The nanobody covered a patch of helix, strand and loop on a Planctomycetota ferrous iron transporter FeoA-like domain-containing protein, a surface that mixes hydrophobic side chains with arginines. All structures and binding verdicts here came from computation, not experiment.

Target: MIAELALDRCGSNSAEIVRLDLPENCASRLKALGLFEGQLVQLSRRGNPLILKAAGSRIAVAGEIAQQIFVRATDG

Starting nanobody: QVQLQESGGGLVQAGGSLRLSCAASGSTVSNYALGWYRQAPGKEREFVAGILNAEITEYADSVKGRFTISRDNDTVYLQMNSLKPEDTAVYYCAALPALVFNFYSDPDYWGQGTQVTVSS

Predicted complex (target, then binder):
């Protein structure tokens, strides 16, 4: 199994969300935007903020939030 | 709390230009991305352009190349060039939390809107 890592440390352009290590109110906002466990994402912009593409939507995530989103690189 | 006040709307002939302004106020304005949305009669409100800072901007495809968004601290501007009758709408300024946002989702705060009318 490929090791999970924080989203802001992911070098791949594609990843799968495996875990959100965030307070409930923040995690709920992420999930409402389509960022939930199992969701495939593309990293469109690195840095702060990160810009992700998930299911055709572009989502901006502050670097401090991205440090608490854990992913598995998919090299897709 | 964020309060938003739009200005600069009006009547203009097709091919003309207008510049909209949005004054954002409140103790936490720097924690928000700001965007412009519009609603034409009988249509749903749609995203136009958004800005977090000079490096992070986004435009709807229908306005890309014609509209330019910019931000000076708590004021956001929308320069609208090459206006078309299809751009006729009430334009709303809106604020989204900067920590995580999608300009196509519902903003946290809205202004009251300013009318833009583009005549043929």
């Amino acid at each position: 199994m490929i090791a999970e890592l924080a989203l802001d440390r992911c070098g791949s352009n594609s990843a799968e969300i495996v875990r959100l290590d965030l307070p409930e109110n923040c995690a709920s906002r992420l999930k409402a935007l389509g960022l939930f466990e199992g969701q495939l994402v593309q990293l469109s912009r690195r840095g702060n903020p990160l810009i992700l593409k998930a299911a055709g939507s572009r989502i901006a995530v502050a670097g401090e939030i991205a440090q608490q989103i854990f992913v598995r690189a998919t090299d897709g | 709390q964020v309060q938003l006040q739009e200005s600069g709307g009006g009547l203009v002939q097709a091919g003309g230009s207008l510049r909209l302004s949005c004054a954002a106020s409140g103790s936490t304005v720097s924690n928000y991305a700001l965007g412009w949305y519009r609603q034409a009669p009988g249509k749903e409100r749609e995203f136009v352009a958004g800005i977090l800072n000079a490096e992070i901007t986004e435009y709807a495809d229908s306005v890309k190349g014609r509209f330019t968004i910019s931000r000076d601290n708590d004021t956001v501007y929308l320069q609208m060039n090459s206006l078309k009758p299809e751009d006729t709408a009430v334009y709303y300024c809106a604020a989204l939390p900067a920590l995580v946002f999608n300009f196509y989702s519902d903003p946290d705060y809205w202004g009251q809107g300013t009318q833009v009318t583009v005549s043929s």

Numbering is sequential along each chain, not an antibody scheme. Mutations were all in the nanobody, each made on the running best, and target residues are marked as such.

## Round 1: L52→S

L52 in CDR2 rested against the target's loop residue P49. With serine there, computed binding went down, and no reliable binding mode emerged. A small polar side chain probably could not cover the proline ring as leucine had.

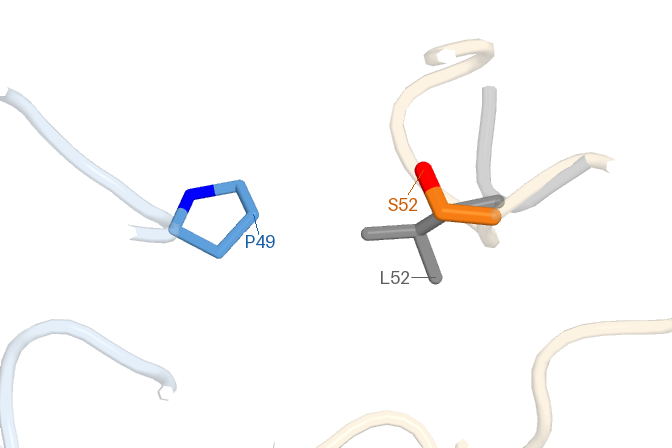
L52→S laid onto the earlier pose beside target P49, with the old side chain gray, the new one orange and target residues blue. Throughout, dashed lines are the polar contacts of just the one model drawn; the text follows the consensus of the predictions, so the two can differ.

## Round 2: E58→Q

CDR2's E58 formed a salt bridge with R58 on a target strand. The glutamine variant was inferior by the score, and its placement was uncertain. Glutamine keeps the shape but drops the charge, so the starting design may have relied on that attraction.

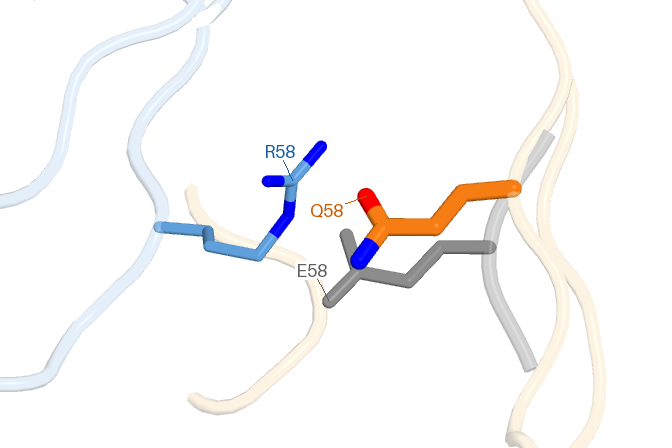
E58→Q with target R58.

## Round 3: S105→R

S105 in CDR3 only grazed the target's helical L33. Arginine came out behind in the prediction, without a dependable pose. A long, charged side chain may have been awkward beside that leucine.

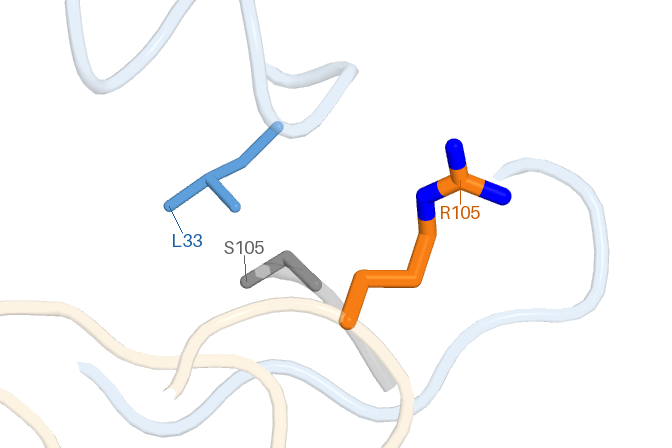
S105→R with target L33.

## Round 4: L99→T

L99 in CDR3 made a backbone-to-backbone hydrogen bond with target A62 and lay against target A62, E64 and I65. Threonine was superior by the score and joined the running best. The hydrogen bond survived, the leucine's packing went, and the nanobody's V100 gained contact with target V61. A shorter, β-branched residue may have let this stretch settle against the target strand.

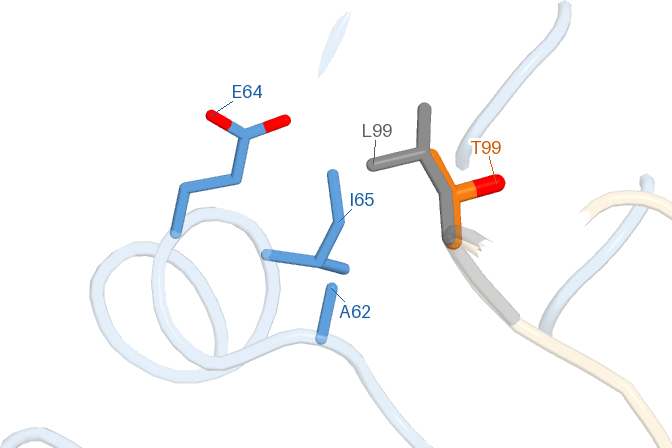
L99→T with target A62, E64 and I65.

## Round 5: E55→D + P97→D

E55 in CDR2 had a salt bridge with target R45, while P97 in CDR3 leaned on the target's helical R29. Computed binding went up, and both mutations were carried forward.

D55 had no lasting target contact and D97 only brushed R29. The nanobody's V100 gained a backbone hydrogen bond to R29 and lost contact with target I65. Replacing proline may have freed the loop to adjust, but neither mutation was tested alone.

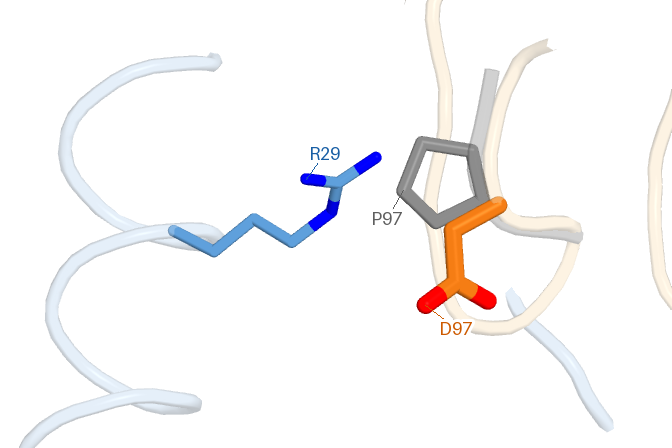
P97→D with target R29.

## Round 6: D97→E + F101→L

D97 sat at the edge of target R29. F101 in CDR3 lay against the target's strand residue A60, their backbones hydrogen bonded. The pair came out far behind in the prediction.

E97 gained a salt bridge and a backbone hydrogen bond to R29, and L101 kept the A60 contacts. However, the nanobody's L52 and I56 lost their hold on target P49 and R45, respectively. The local gain apparently could not offset a disturbed fit elsewhere.

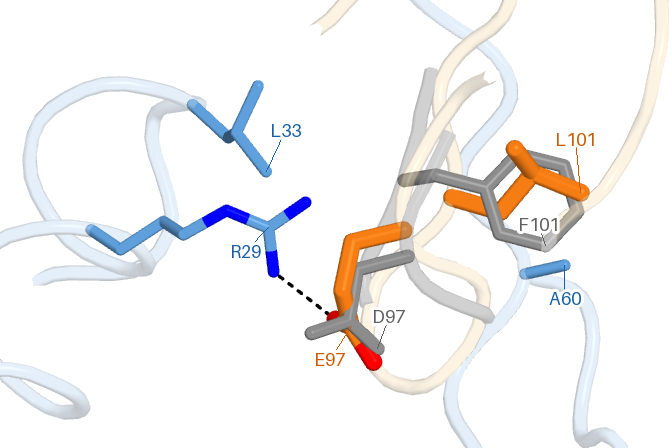
F101→L and D97→E with target R29, L33 and A60.

## Round 7: F101→L

Here the phenylalanine against target A60 was changed alone. Computed binding fell steeply, so this mutation was enough for a large loss without D97→E. Leucine retained the A60 contacts, but I56 left target R45 and V100 lost its hydrogen bond to target R29. The aromatic ring may have helped position the surrounding loops.

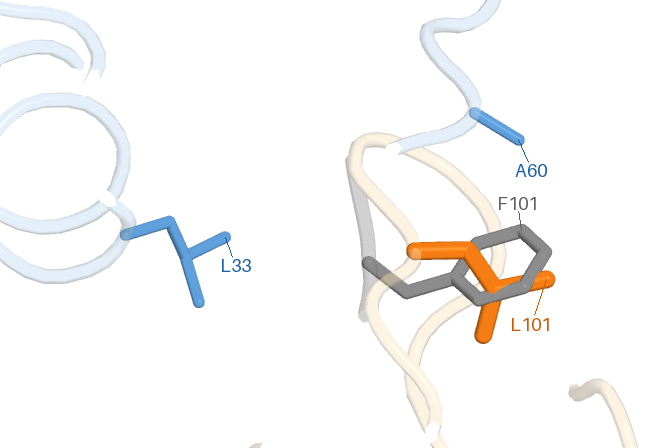
F101→L with target L33 and A60.

## Round 8: I56→V

I56 in CDR2 lay across the target's strand residues R45 and I51. Valine came out about level in the prediction and was not kept. It touched target P49 instead, suggesting that a smaller hydrophobic residue could find comparable packing nearby.

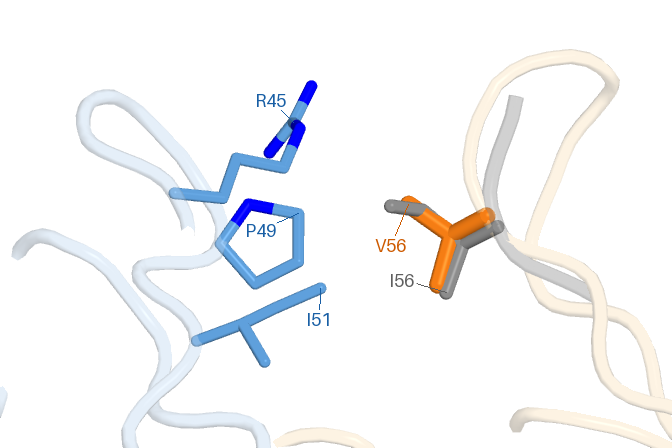
I56→V with target R45, P49 and I51.

## Round 9: E58→I + V100→F

E58 paired with target R58. V100 in CDR3 nestled among the target's helical R29, L30 and L33, with a backbone hydrogen bond to R29. The variant was far inferior by the score and could not be placed with confidence. Lost charge, a ring too bulky for the space, or both could have been responsible.

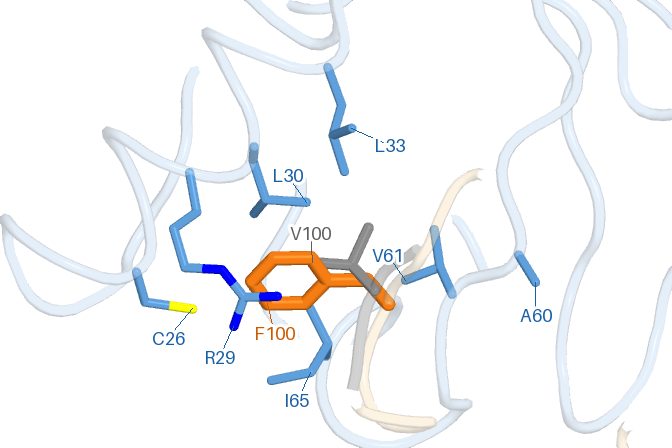
V100→F with target residues including R29, L30, L33 and I65.

## Round 10: F101→Y

This round returned to F101 and its contacts with target A60. With tyrosine, computed binding was essentially unchanged, and phenylalanine stayed. Both the packing and the backbone hydrogen bond persisted. Set beside leucine, this suggested that the ring mattered and an added hydroxyl was tolerable.

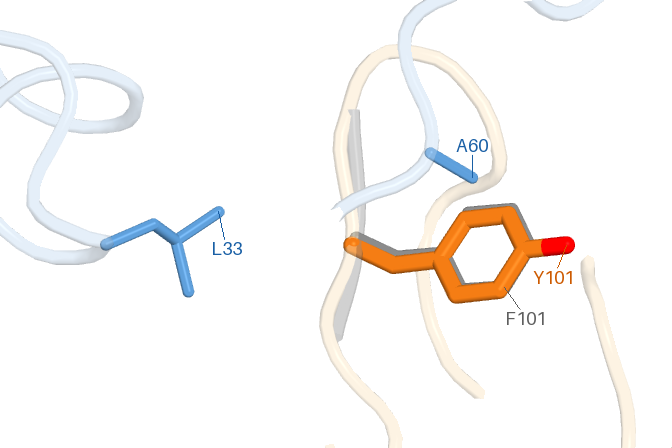
F101→Y with target L33 and A60.

## Round 11: F101→I

The same phenylalanine, lying on target A60, became isoleucine. This came out far behind in the prediction.

The A60 contacts held again. The nanobody's D97 and T99 gained contacts with target R29, and N102 with target I59, but L52 and I56 came away from target P49 and R45. Both aliphatic replacements had thus loosened CDR2 contacts, supporting the idea that the ring helped orient the whole binder.

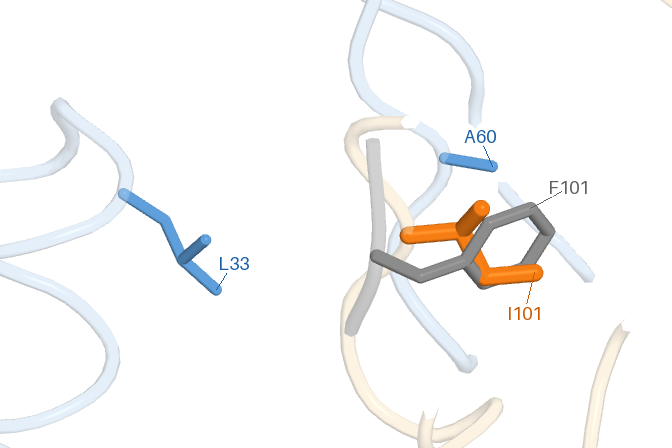
F101→I with target L33 and A60.

## Round 12: A54→S + T99→L

A54 in CDR2 had no consistent target contact. T99 shared a backbone hydrogen bond with target A62 and by now also touched target I65. Computed binding dropped sharply. S54 stayed clear of the target and L99 kept threonine's contacts, so the contacts did not explain the loss. It agreed with round 4's preference for threonine, though serine may have contributed.

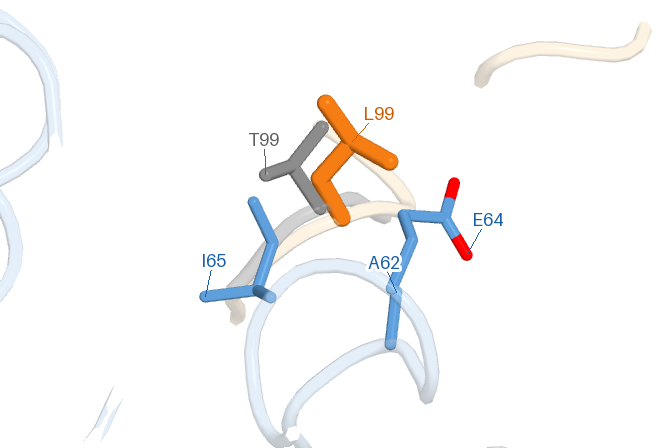
T99→L with target A62, E64 and I65.

## Round 13: N102→F

N102 in CDR3 lightly touched target L33, S57, R58 and I59. Phenylalanine proved far inferior by the score, leaving no trustworthy pose. With so many neighbors close by, there may have been too little room for a ring.

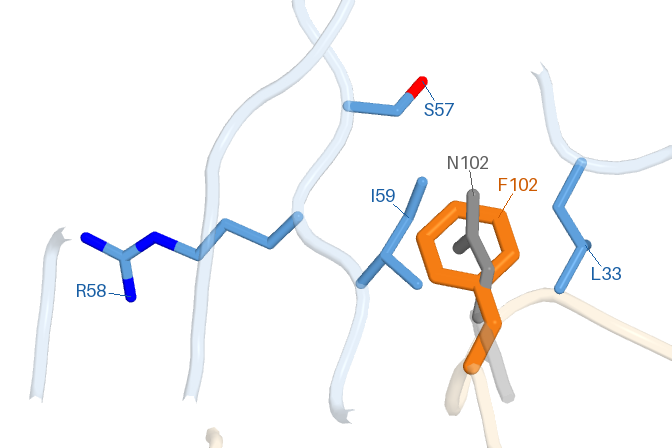
N102→F with target L33, S57, R58 and I59.

## Round 14: I56→K

I56, resting on target R45 and I51, became lysine. Computed binding went down a long way, and the complex was no longer reliably placed. Unlike valine, lysine brought a positive charge, probably unwelcome beside an arginine and a hydrophobic patch.

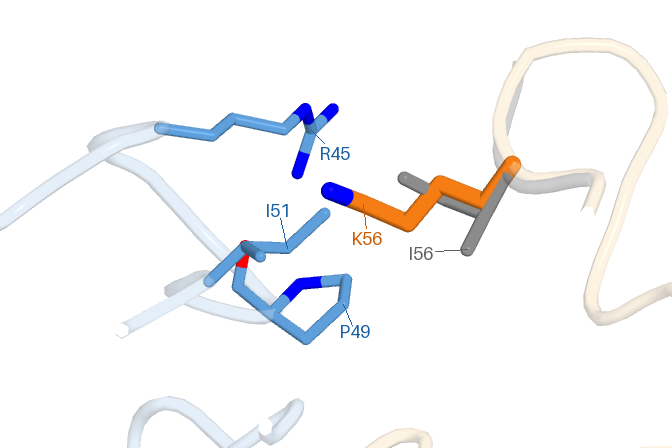
I56→K laid onto the earlier pose with target R45, P49 and I51.

## Round 15: Y104→R

Y104 in CDR3 made no sustained contact with the target. Arginine came out ahead in the prediction and entered the running best. It made no sustained contact either, and the nanobody's E58 lost its salt bridge with target R58. The contacts did not account for the gain, which may have reflected a change in loop shape.

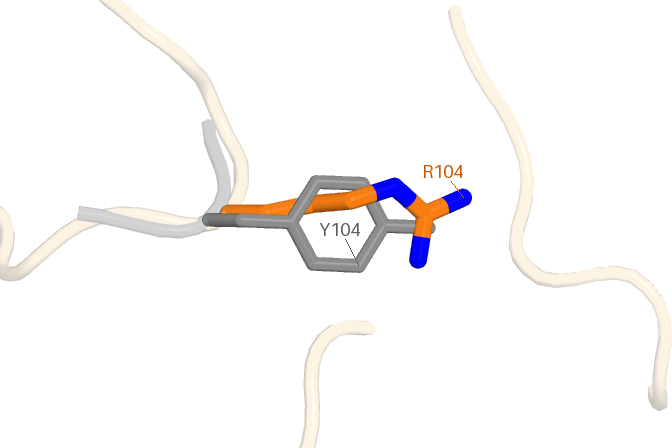
Y104→R, with no target residue close enough to be drawn.

## Round 16: E58→D + V100→L

E58 now only skimmed target R58, while V100 still sat among target R29, L30 and L33. The pair was inferior by the score.

D58 restored the salt bridge, and L100 added contact with target V61 but lost the backbone hydrogen bond to R29. That arginine also swapped salt bridge partners, from the nanobody's D108 to D97. Leucine may have displaced the loop, although the mutations' effects could not be separated.

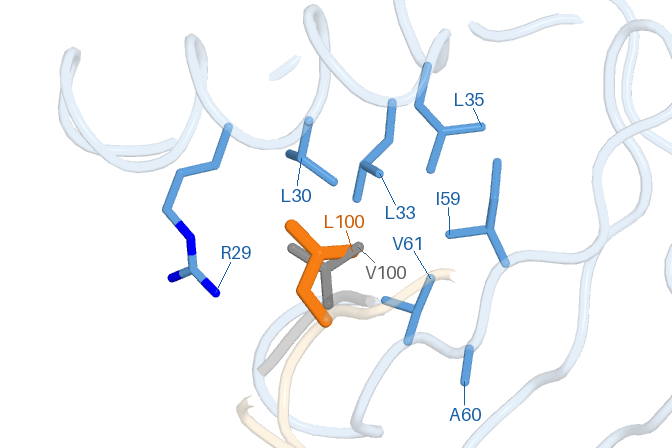
V100→L with target residues including R29, L30, L33 and V61.

## Round 17: L52→I + V100→I

L52 covered target P49, and V100 met the target helix at R29, L30 and L33. Together the isoleucines came out far behind in the prediction.

I52 still touched P49. I100 kept the R29 hydrogen bond and reached target C26 and I65, but left L33. The nanobody's E58 regained its salt bridge while D108 lost its own with R29. A shifted fit along the helix was a plausible cause, though either mutation could have been responsible.

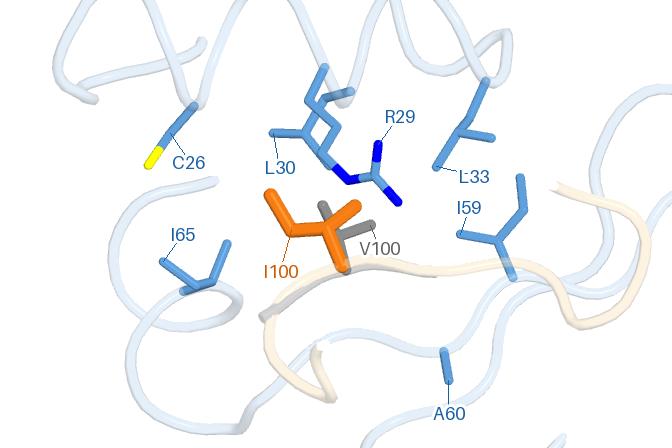
V100→I with target residues including C26, R29, L30, L33 and I65.

## What this target wants

The best design was the one from round 15, carrying E55→D + P97→D + L99→T + Y104→R. It was far superior to the start by the score, with a confidently predicted interface.

Final nanobody: QVQLQESGGGLVQAGGSLRLSCAASGSTVSNYALGWYRQAPGKEREFVAGILNADITEYADSVKGRFTISRDNDTVYLQMNSLKPEDTAVYYCAALDATVFNFRSDPDYWGQGTQVTVSS

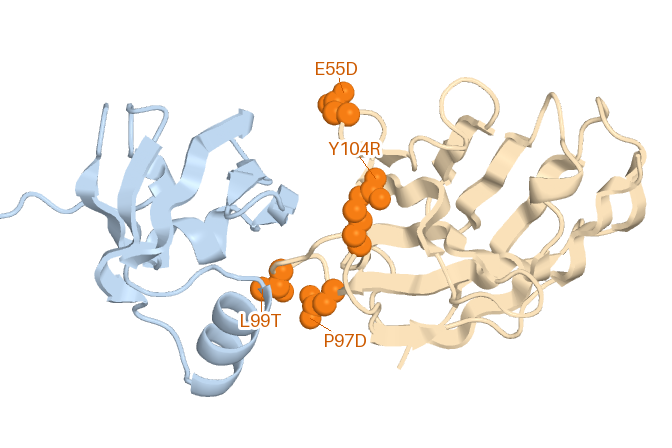
The final complex, with the target pale blue, the nanobody pale orange and side chains that differ from the start as orange spheres.

The predictions favored a CDR3 whose backbone hydrogen bonded to target A62 and A60 through positions 99 and 101. Threonine was preferred to leucine at 99, and 101 needed an aromatic ring, either phenylalanine or tyrosine. Between them, V100 fitted against target R29, L30 and L33. Every larger residue there lost, though always alongside another mutation. The nanobody's D108 supplied a salt bridge to R29.

In CDR2, the predictions favored hydrophobic cover for target P49 and R45, with leucine at 52 and isoleucine or valine at 56. They also favored the aspartate pair at 55 and 97 and arginine at 104, for less clear reasons.

The changes to avoid were serine at 52, lysine at 56, leucine or isoleucine at 101, phenylalanine at 102 and arginine at 105. Removing the charge at nanobody position 58 also fared poorly, although the final design did without its salt bridge. Extra contacts alone did not raise predicted binding when they came at the expense of existing ones.